Researcher: The target is the bacterial FAD assembly factor SdhE.

Target sequence: MRRYILGAHANIEKDRGLDDRRKRLLYRANHCGMKENDVLLGRFAHARLPELSEGEVDLFENIMNHSDNDLYNWLTGREPTPDFVDSPVLRQIKEFNEKS

Starting antibody Fv: VH: EVQLVQSGAEVKKPGSSVKVSCKASGYTFSSYDMSWVRQAPGQGLEWMGEIIPNLIVTYYAQKFQGRVTITADESTSTAYMELSSLRSEDTAVYYCARLNFNEGFYMDYWGQGTLVTVSS VL: NFMLTQPHSVSESPGKTVTISCTRSSGSIGSNQVQWYQQRPGSAPTTVIYRNGERPSGVPDRFSGSIDSSSNSASLTISGLKTEDEADYYCQSDDLEAPSSVFGGGTKLTVL

Structure prediction before any mutation:
């Protein structure tokens, strides 16, 4: 995560610009192939992706690599999440959407 | 009630810069992305880039990388597109467009367009 | 980036049906959602189709969209043509790798 063009506010060390990886993941999350997933993943990414740790970004990217239907079914609880997919970030996405 | 109102037409010389504004009203400015699209006379639509206003994250078409700067001012609900090193080929109508991602991902509201004429 | 190729123009009589094609140069047309925008002379574009075949509120159901993986293309179909349908039509899809938005070259529809 690199710097933004901002003044001398407290946000300087938290540069609002994203690194290229996070920018691509944010774009992908906002341009999902399924309308419901644009909402479920896109809103989470918009709110949280800049502040995730590198390990959490790795987990988010792995989540994004699954099919749109699988993600929809897991995130909405229509199907149980497989153990190999379950992660702290997947649970954060579910919690974020429950509060919205 | 959603409106995007752009700044007026401009006439520019080659080598100069232009900054077009797009003032948004009728919605929460930081909650939607803003795209910039241009259209040269008699030509098609050409995407220039977009901004996520609350994160100040920008995406630029490779063609314009290095010449275009897209910014946003949340306090005035205004997006800006600045294009530098103008050439005659940059004569076009410049549009801002809001990206909808609540019902589908598409440009749901457009500004009225700003004609920029670059003449030697 | 991929390109989206449209015919330069199409024409048809009122009451008839026209189809405007949008062919993707590389990668699959099905990889990304396709939008269609209508632009009447002197006006900003408006959306007639998003997500391959969905209509925004207020767009008549005689506008429909589809994709065809065998020809790697999207199509806008307008049935029951009316003179007010005379406009330029643009397809659009996102390139998730660039990332960027890509417009087709546009098609001028003439209603005779």
């Amino acid at each position: 995560m690199r710097r933004y063009i901002l003044g001398a506010h407290a946000n300087i060390e938290k540069d609002r610009g994203l690194d290229d990886r996070r920018k691509r993941l944010l774009y992908r999350a906002n341009h999902c192939g399924m309308k419901e997933n644009d909402v479920l993943l896109g809103r989470f990414a918009h709110a949280r992706l800049p502040e995730l740790s590198e390990g959490e970004v790795d987990l988010f990217e792995n989540i994004m690599n699954h099919s749109d239907n699988d993600l929809y079914n897991w995130l909405t609880g229509r199907e149980p999440t497989p153990d190999f997919v379950d992660s702290p970030v997947l649970r954060q996405i579910k919690e974020f959407n429950e509060k919205s | 009630e959603v409106q995007l109102v752009q700044s007026g037409a401009e006439v520019k010389k080659p080598g100069s810069s232009v900054k077009v504004s797009c003032k948004a009203s009728g919605y929460t400015f930081s909650s939607y992305d803003m795209s910039w699209v241009r259209q040269a006379p008699g030509q098609g639509l050409e995407w220039m880039g977009e901004i996520i206003p609350n994160l100040i994250v920008t995406y630029y078409a490779q063609k314009f990388q290095g010449r275009v700067t897209i910014t946003a001012d949340e306090s005035t609900s205004t997006a800006y597109m600045e294009l530098s090193s103008l050439r005659s080929e940059d004569t076009a109508v410049y549009y801002c467009a809001r990206l909808n991602f609540n019902e589908g991902f598409y440009m749901d509201y457009w500004g009225q367009g700003t004609l920029v004429t670059v003449s030697s | 980036n991929f390109m989206l190729t449209q015919p330069h123009s199409v024409s048809e009589s009122p009451g008839k049906t026209v189809t405007i094609s949008c062919t993707r140069s590389s990668g699959s047309i099905g990889s990304n959602q396709v939008q269609w925008y209508q632009q009447r002379p002197g006006s900003a574009p408006t959306t007639v189709i998003y997500r391959n075949g969905e209509r925004p509120s207020g767009v008549p159901d005689r506008f429909s969209g589809s994709i065809d993986s065998s020809s790697n293309s999207a199509s806008l179909t307008i049935s029951g043509l009316k003179t007010e349908d005379e406009a330029d039509y643009y397809c659009q899809s996102d390139d998730l790798e660039a990332p960027s938005s890509v417009f087709g070259g546009g098609t001028k529809l003439t209603v005779l």

Modeller: Every structure and binding effect we discuss is predicted by computation rather than measured.

Researcher: Numbering each chain sequentially, what does heavy-chain Tyr59Asp do?

Modeller: Computed binding goes down sharply. In CDR-H2, Tyr59 lies against target Lys23 and Tyr27 and hydrogen-bonds to the Lys23 backbone. The mutant has no reliable pose, but a short, charged aspartate probably cannot replace either the ring's surface or the hydroxyl's reach. The starting Fv remains the working design.

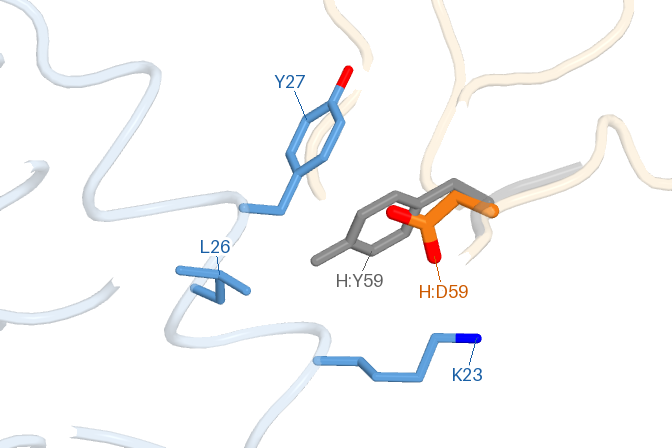
Heavy-chain Tyr59Asp is overlaid on the earlier pose, with the old side chain gray, the new one orange, and target Lys23, Leu26 and Tyr27 blue. Here and below, any dashes link polar atoms that lie close in one sampled model; some don't hold up in repeat predictions, and the text doesn't count them.

Researcher: What about heavy-chain Glu50Arg with light-chain Ser101Asp?

Modeller: The pair underperforms in silico. Both original residues graze target Tyr27, and heavy-chain Glu50 also brushes target His31. Changing charges so near these rings may disturb their fit, though the mutant cannot be placed with confidence and neither mutation is isolated.

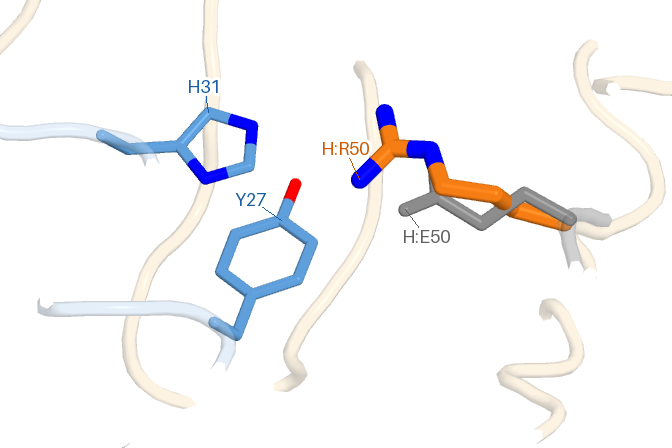
Heavy-chain Glu50Arg is shown with target Tyr27 and His31.

Researcher: And heavy-chain Leu55Ser?

Modeller: Computed binding holds about level. This CDR-H2 leucine rests against target Pro50, whereas serine finds no lasting partner. The pose shifts, and heavy-chain Asn54 loses its hydrogen bond to target His46. Meanwhile, heavy-chain Ile56 meets target Lys14 and heavy-chain Val57 meets target Leu26, which may compensate. The working design keeps leucine.

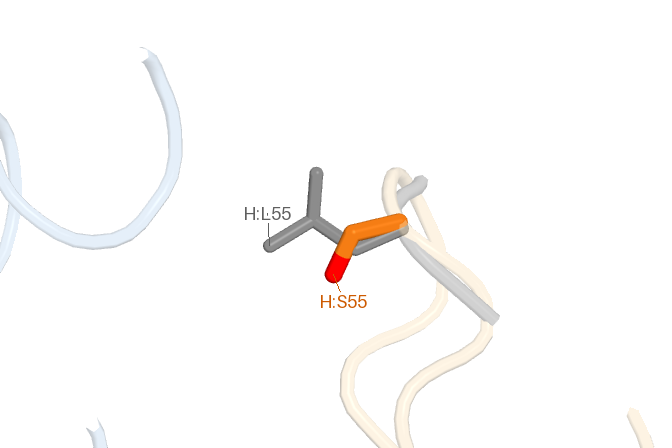
Heavy-chain Leu55Ser is shown with the old binder laid onto the new pose.

Researcher: How does heavy-chain Ser30Thr fare?

Modeller: It is about equal by the score and is not kept. The CDR-H1 serine only skims target His46, and threonine makes no steady contact. The bond from heavy-chain Asn54 to that histidine disappears again, suggesting it contributes little.

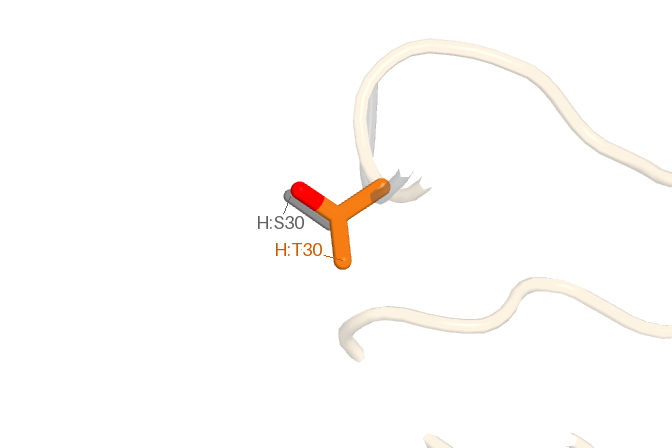
Heavy-chain Ser30Thr is shown in close-up.

Researcher: Suppose heavy-chain Val57Ile comes with light-chain Gln33Leu and Ser100Ile.

Modeller: The calculation disfavors that mutant. Heavy-chain Val57 nestles against target Leu18 and Lys23. Light-chain Gln33 hydrogen-bonds to the backbone of target Gly33, and light-chain Ser100 uses its own backbone to bond with target Tyr27. Leucine cannot make glutamine's bond, and either isoleucine might crowd its neighbors, but without a dependable pose the cause stays open.

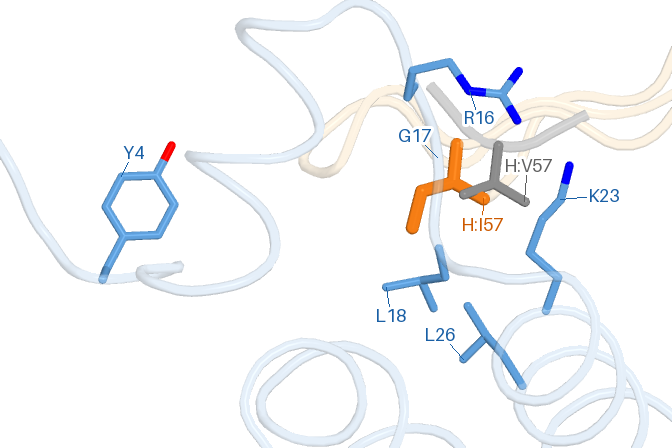
Heavy-chain Val57Ile appears among target residues including Leu18, Lys23 and Leu26.

Researcher: What happens with heavy-chain Asn102Met and Phe105His, both in CDR-H3?

Modeller: The calculation has no real preference, so neither is retained. Methionine, like asparagine, stays at the fringe of target Val39 and Arg43. Histidine preserves phenylalanine's contact with target His31 but not with Asn30, so a smaller, more polar ring seems tolerable here.

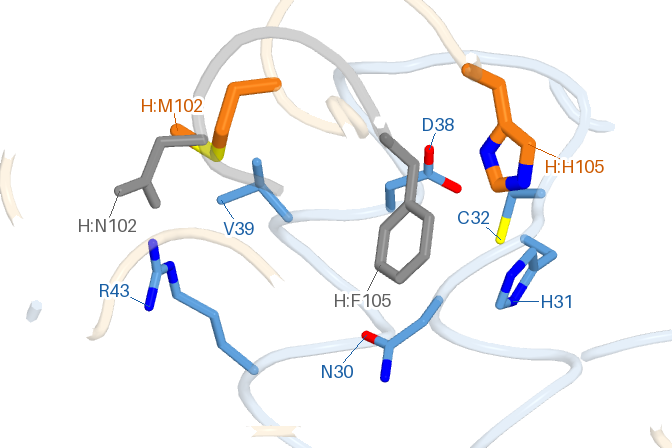
Heavy-chain Phe105His and Asn102Met are shown near target Asn30, His31, Val39 and Arg43.

Researcher: And heavy-chain Phe105Ser with light-chain Arg51Gln and Pro99Gly?

Modeller: That roughly ties in silico, leaving the working design unchanged. Light-chain Gln51 still touches target Lys35, but lacks arginine's salt bridge to target Asp38, its contact with Met34 and its bond to the Gly33 backbone. Light-chain Gly99 only brushes target Tyr27, where proline sits snugly.

New hydrogen bonds may offset these losses. Heavy-chain Ser105 bonds to target His31, the Asn30 backbone and, through its own backbone, Asp38. The backbone of light-chain Ala98 also bonds to target Arg24.

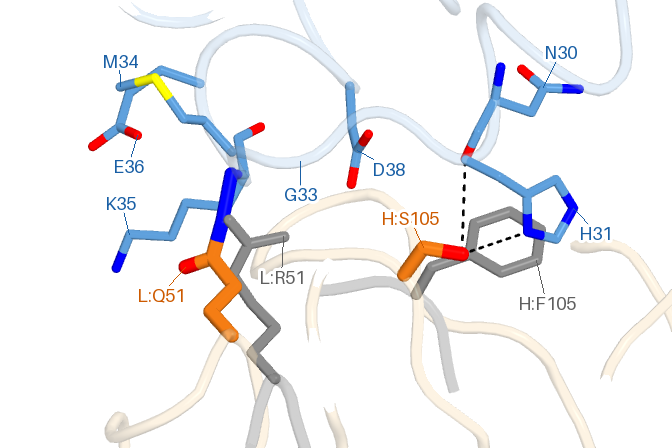
Light-chain Arg51Gln and heavy-chain Phe105Ser appear with target Asn30, His31, Lys35 and Asp38.

Researcher: How about light-chain Pro99His and Ser100Met?

Modeller: This mutant is inferior by the score. Both original CDR-L3 residues engage target Tyr27, proline through its ring and serine through its backbone. Larger side chains could distort that stretch of loop, although the new pose is too uncertain to show it.

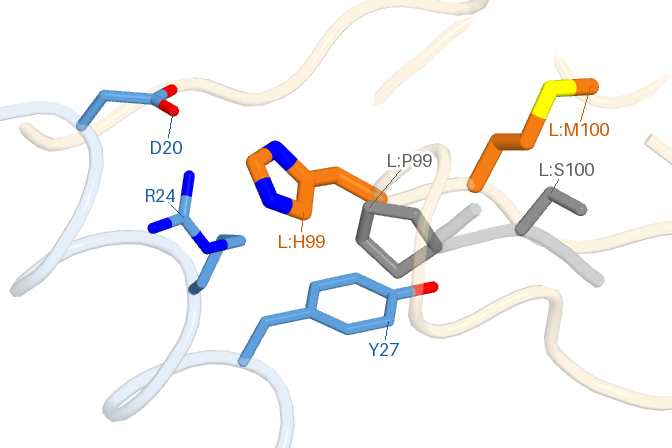
Light-chain Pro99His and Ser100Met are drawn with target Asp20, Arg24 and Tyr27.

Researcher: What comes of heavy-chain Glu50Phe, Thr58Gln and Gly104Glu?

Modeller: Together they underperform badly in silico. In the working design, heavy-chain Glu50 borders target Tyr27 and His31, the heavy-chain Thr58 backbone bonds to target Lys23, and heavy-chain Gly104 grazes target Lys35. No trustworthy pose emerges. Every replacement adds bulk, so crowding is plausible, but no single mutation can be blamed.

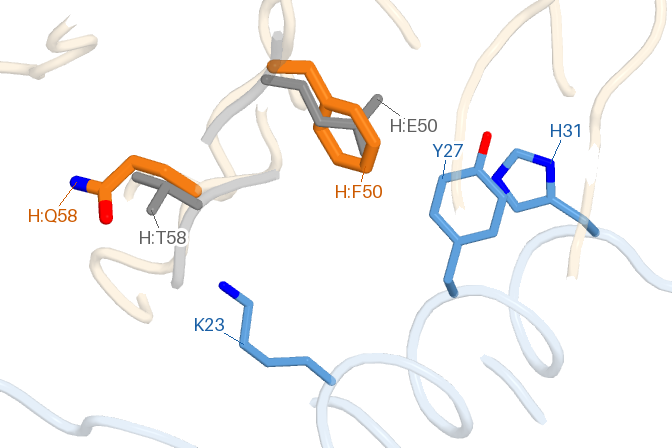
Heavy-chain Glu50Phe and Thr58Gln are shown with target Lys23, Tyr27 and His31.

Researcher: Take heavy-chain Tyr59Lys with light-chain Arg51Gly and Leu96Ile.

Modeller: The calculation strongly disfavors them. The mutant gives up the tyrosine ring beside target Lys23 and Tyr27, along with arginine's salt bridge to target Asp38. It also reshapes the side chain lying against target Tyr27, Arg28 and His31. Its placement is unresolved, but the heavy-chain Tyr59Asp result makes the missing tyrosine a likely contributor.

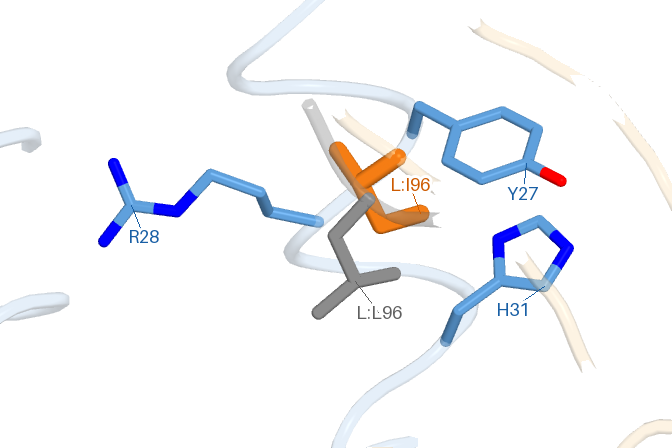
Light-chain Leu96Ile is overlaid on the earlier pose beside target Tyr27, Arg28 and His31.

Researcher: What about heavy-chain Asn54Ser and Asn102Pro with light-chain Gln33Asn?

Modeller: Computed binding goes up, and this becomes the working design. Heavy-chain Pro102 settles against target Val39, which asparagine only skims. As the pose shifts, heavy-chain Phe101 gains contact with target Asn30, while heavy-chain Leu55 leaves target Pro50. Hydrogen bonds fade to glancing contacts between heavy-chain Ser54 and target His46, and between light-chain Asn33 and target Gly33. Proline's nonpolar ring suits valine and may stiffen CDR-H3, but the gain belongs to the mutations as a group.

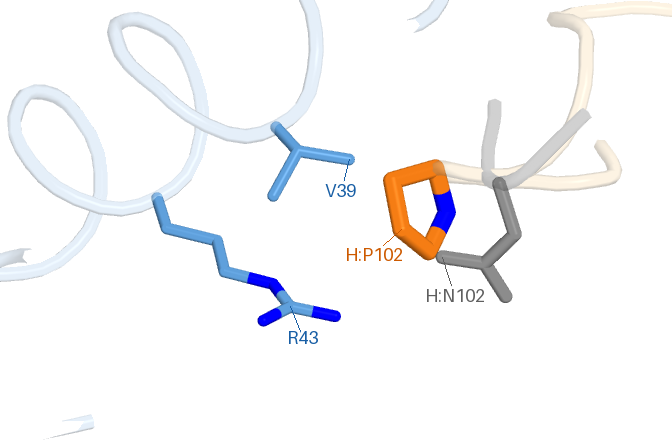
Heavy-chain Asn102Pro appears with target Val39 and Arg43.

Researcher: From there, how do heavy-chain Ile52His and light-chain Ser100Tyr do?

Modeller: They are inferior by the score. Heavy-chain Ile52 makes a hydrophobic contact with target Leu26, which polar histidine may match less well. Tyrosine again enlarges light-chain position 100, whose backbone bonds to target Tyr27. Either could matter, as the mutant yields no credible pose to inspect.

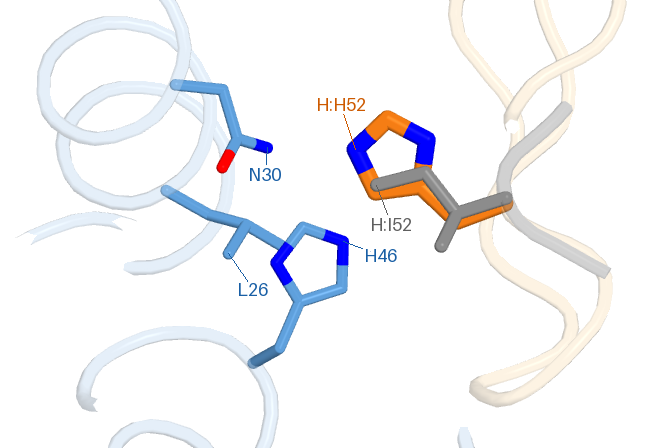
Heavy-chain Ile52His is overlaid on the earlier pose with target Leu26, Asn30 and His46.

Researcher: And heavy-chain Tyr59Leu alone?

Modeller: Computed binding goes down steeply. Leucine is hydrophobic, but has neither a flat ring to lay against target Lys23 and Tyr27 nor a hydroxyl for the Lys23 backbone. Its own contacts are uncertain. Taken with aspartate and lysine, it suggests that this site needs tyrosine's shape, its hydrogen bond, or both.

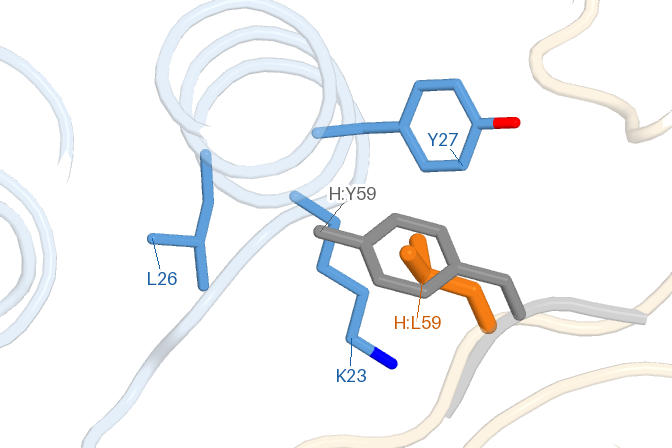
Heavy-chain Tyr59Leu is drawn with target Lys23, Leu26 and Tyr27.

Researcher: What do heavy-chain Glu50Asp and Phe101Trp change?

Modeller: The score is essentially unmoved, and neither is carried forward. The shorter aspartate still grazes target Tyr27 but no longer His31. Tryptophan keeps phenylalanine's contacts with target Asn30, Gly42 and His46 and adds Arg43. The contacts do not explain why that wider coverage brings no net gain.

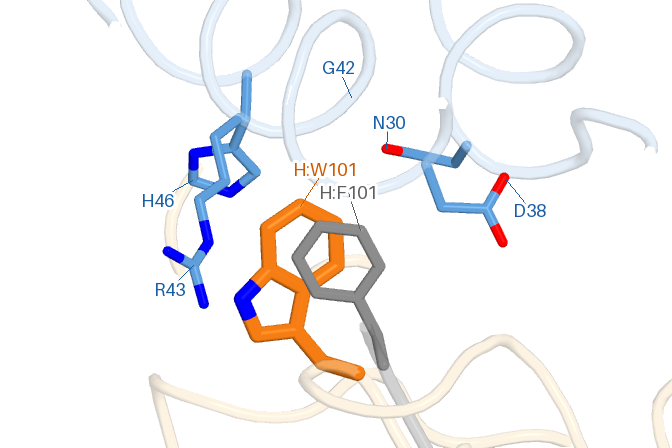
Heavy-chain Phe101Trp is shown near target Asn30, Gly42, Arg43 and His46.

Researcher: How about light-chain Asp94Gly and Pro99Asn?

Modeller: This mutant underperforms in silico. In CDR-L3, Asp94 lies against target Tyr27 and His31 and hydrogen-bonds to both, whereas glycine scarcely reaches Tyr27. Light-chain Asn99 keeps proline's contact with target Tyr27 and adds Arg24. The missing side chain at 94 seems the likelier cost, though both mutations could loosen the loop.

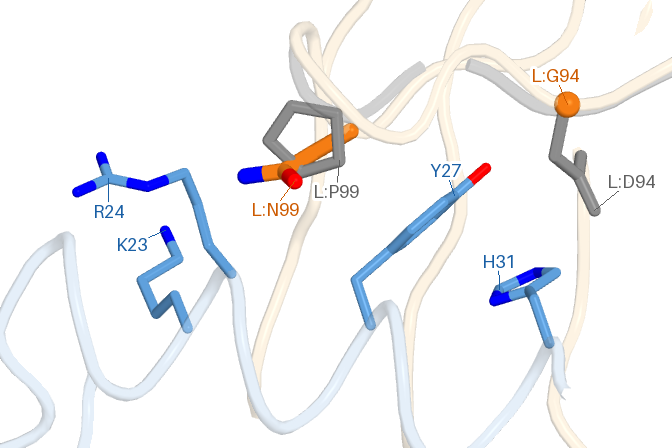
Light-chain Pro99Asn and Asp94Gly appear with target Lys23, Arg24, Tyr27 and His31.

Researcher: What happens with heavy-chain Ile56Gly and Phe105Met?

Modeller: The calculation favors the pair, and both enter the working design. Ile56, which by now leans on target Ile12, gives way to a glycine that lightly touches target Asp15 and Arg16. Methionine covers target Asn30 and His31 as phenylalanine does. These contacts offer no clear reason for the gain. Glycine might relax CDR-H2, or flexible methionine might fit more comfortably.

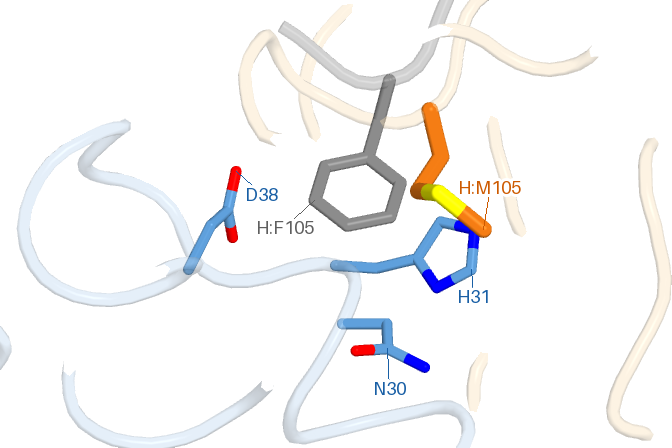
Heavy-chain Phe105Met is drawn with target Asn30, His31 and Asp38.

Researcher: And heavy-chain Leu55Asn with light-chain Pro99Tyr?

Modeller: That is far inferior by the score. In the working design, heavy-chain Leu55 rests on target His46 and bonds through its backbone to target Arg16, while light-chain Pro99 meets target Arg24 and Tyr27. The mutant adopts a different pose. Its asparagine bonds to the backbones of target Met64 and His66 and touches Asn65. Its tyrosine lies against target Arg24, Tyr27 and Arg28, bonding to both arginines. These new bonds apparently cannot make up for leaving the earlier arrangement.

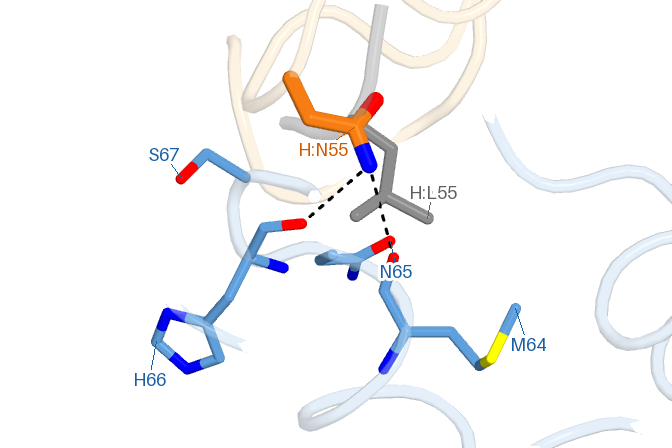
Heavy-chain Leu55Asn is shown near target Met64, Asn65 and His66, with the old binder laid onto the new pose.

Researcher: What does light-chain Asp94Val do?

Modeller: It outperforms the working design in silico and is kept. The pose shifts, and valine stays against target Tyr27 and His31 without aspartate's hydrogen bonds. Burying a carboxylate means stripping away water, a cost those bonds may not repay. Valine plausibly fills the space without that penalty, whereas glycine would leave it empty.

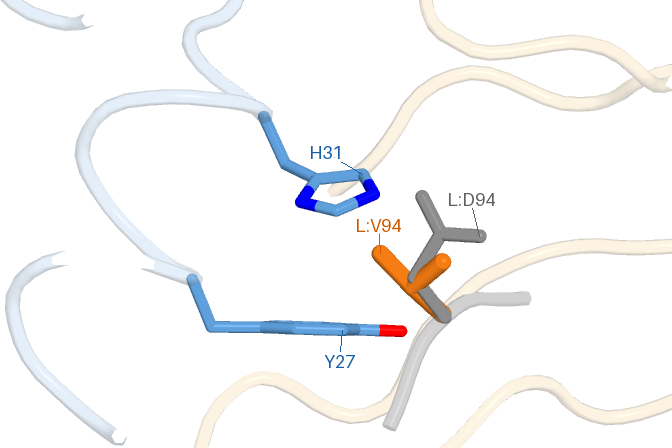
Light-chain Asp94Val appears with target Tyr27 and His31.

Researcher: Which design comes out best overall?

Modeller: The one carrying heavy-chain Asn54Ser, Ile56Gly, Asn102Pro and Phe105Met with light-chain Gln33Asn and Asp94Val. Its computed binding is far above that of the starting Fv.

Final sequence: VH: EVQLVQSGAEVKKPGSSVKVSCKASGYTFSSYDMSWVRQAPGQGLEWMGEIIPSLGVTYYAQKFQGRVTITADESTSTAYMELSSLRSEDTAVYYCARLNFPEGMYMDYWGQGTLVTVSS VL: NFMLTQPHSVSESPGKTVTISCTRSSGSIGSNNVQWYQQRPGSAPTTVIYRNGERPSGVPDRFSGSIDSSSNSASLTISGLKTEDEADYYCQSVDLEAPSSVFGGGTKLTVL

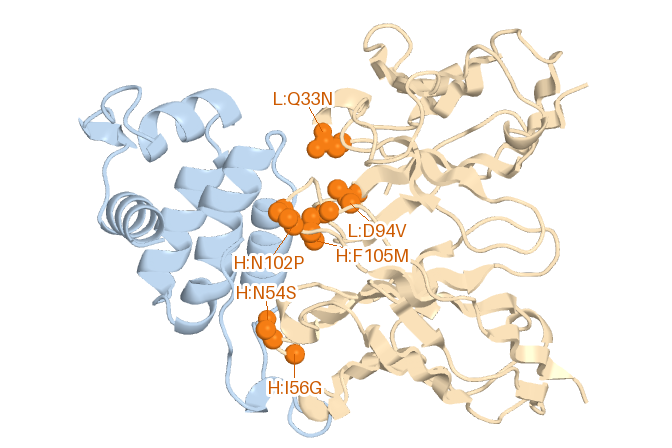
The whole final complex shows the target in pale blue and the binder in pale orange, with side chains that differ from the start as orange spheres.

Researcher: So what does this target want from a binder?

Modeller: The predictions favor a close fit around target Lys23, Tyr27 and His31. The clearest preferences are tyrosine at heavy-chain 59 and compact, nonpolar valine over aspartate at light-chain 94. Light-chain Leu96 and Pro99 help enclose target Tyr27, and the backbones of light-chain Ser100 and heavy-chain Thr58 bond to target Tyr27 and Lys23, respectively.

Around that center, the favored design is largely hydrophobic. Heavy-chain Ile52 and Val57 meet target Leu26 and Leu18, heavy-chain Leu55 meets target His46, and heavy-chain Phe101 and Met105 cover target Asn30, though position 105 also tolerates polar residues. Heavy-chain Ser54 adds a hydrogen bond to target His46, and heavy-chain Glu103 a salt bridge to target Lys35. Light-chain Arg51 ends up beside that same positive lysine, and its earlier salt bridge appears dispensable.

The predictions argue most firmly against replacing heavy-chain Tyr59. On the weaker evidence of combined mutations, they also disfavor bulky residues at heavy-chain 50 or light-chain 99 and 100, glycine at light-chain 94, and extra hydrogen bonds that come with an altogether different pose.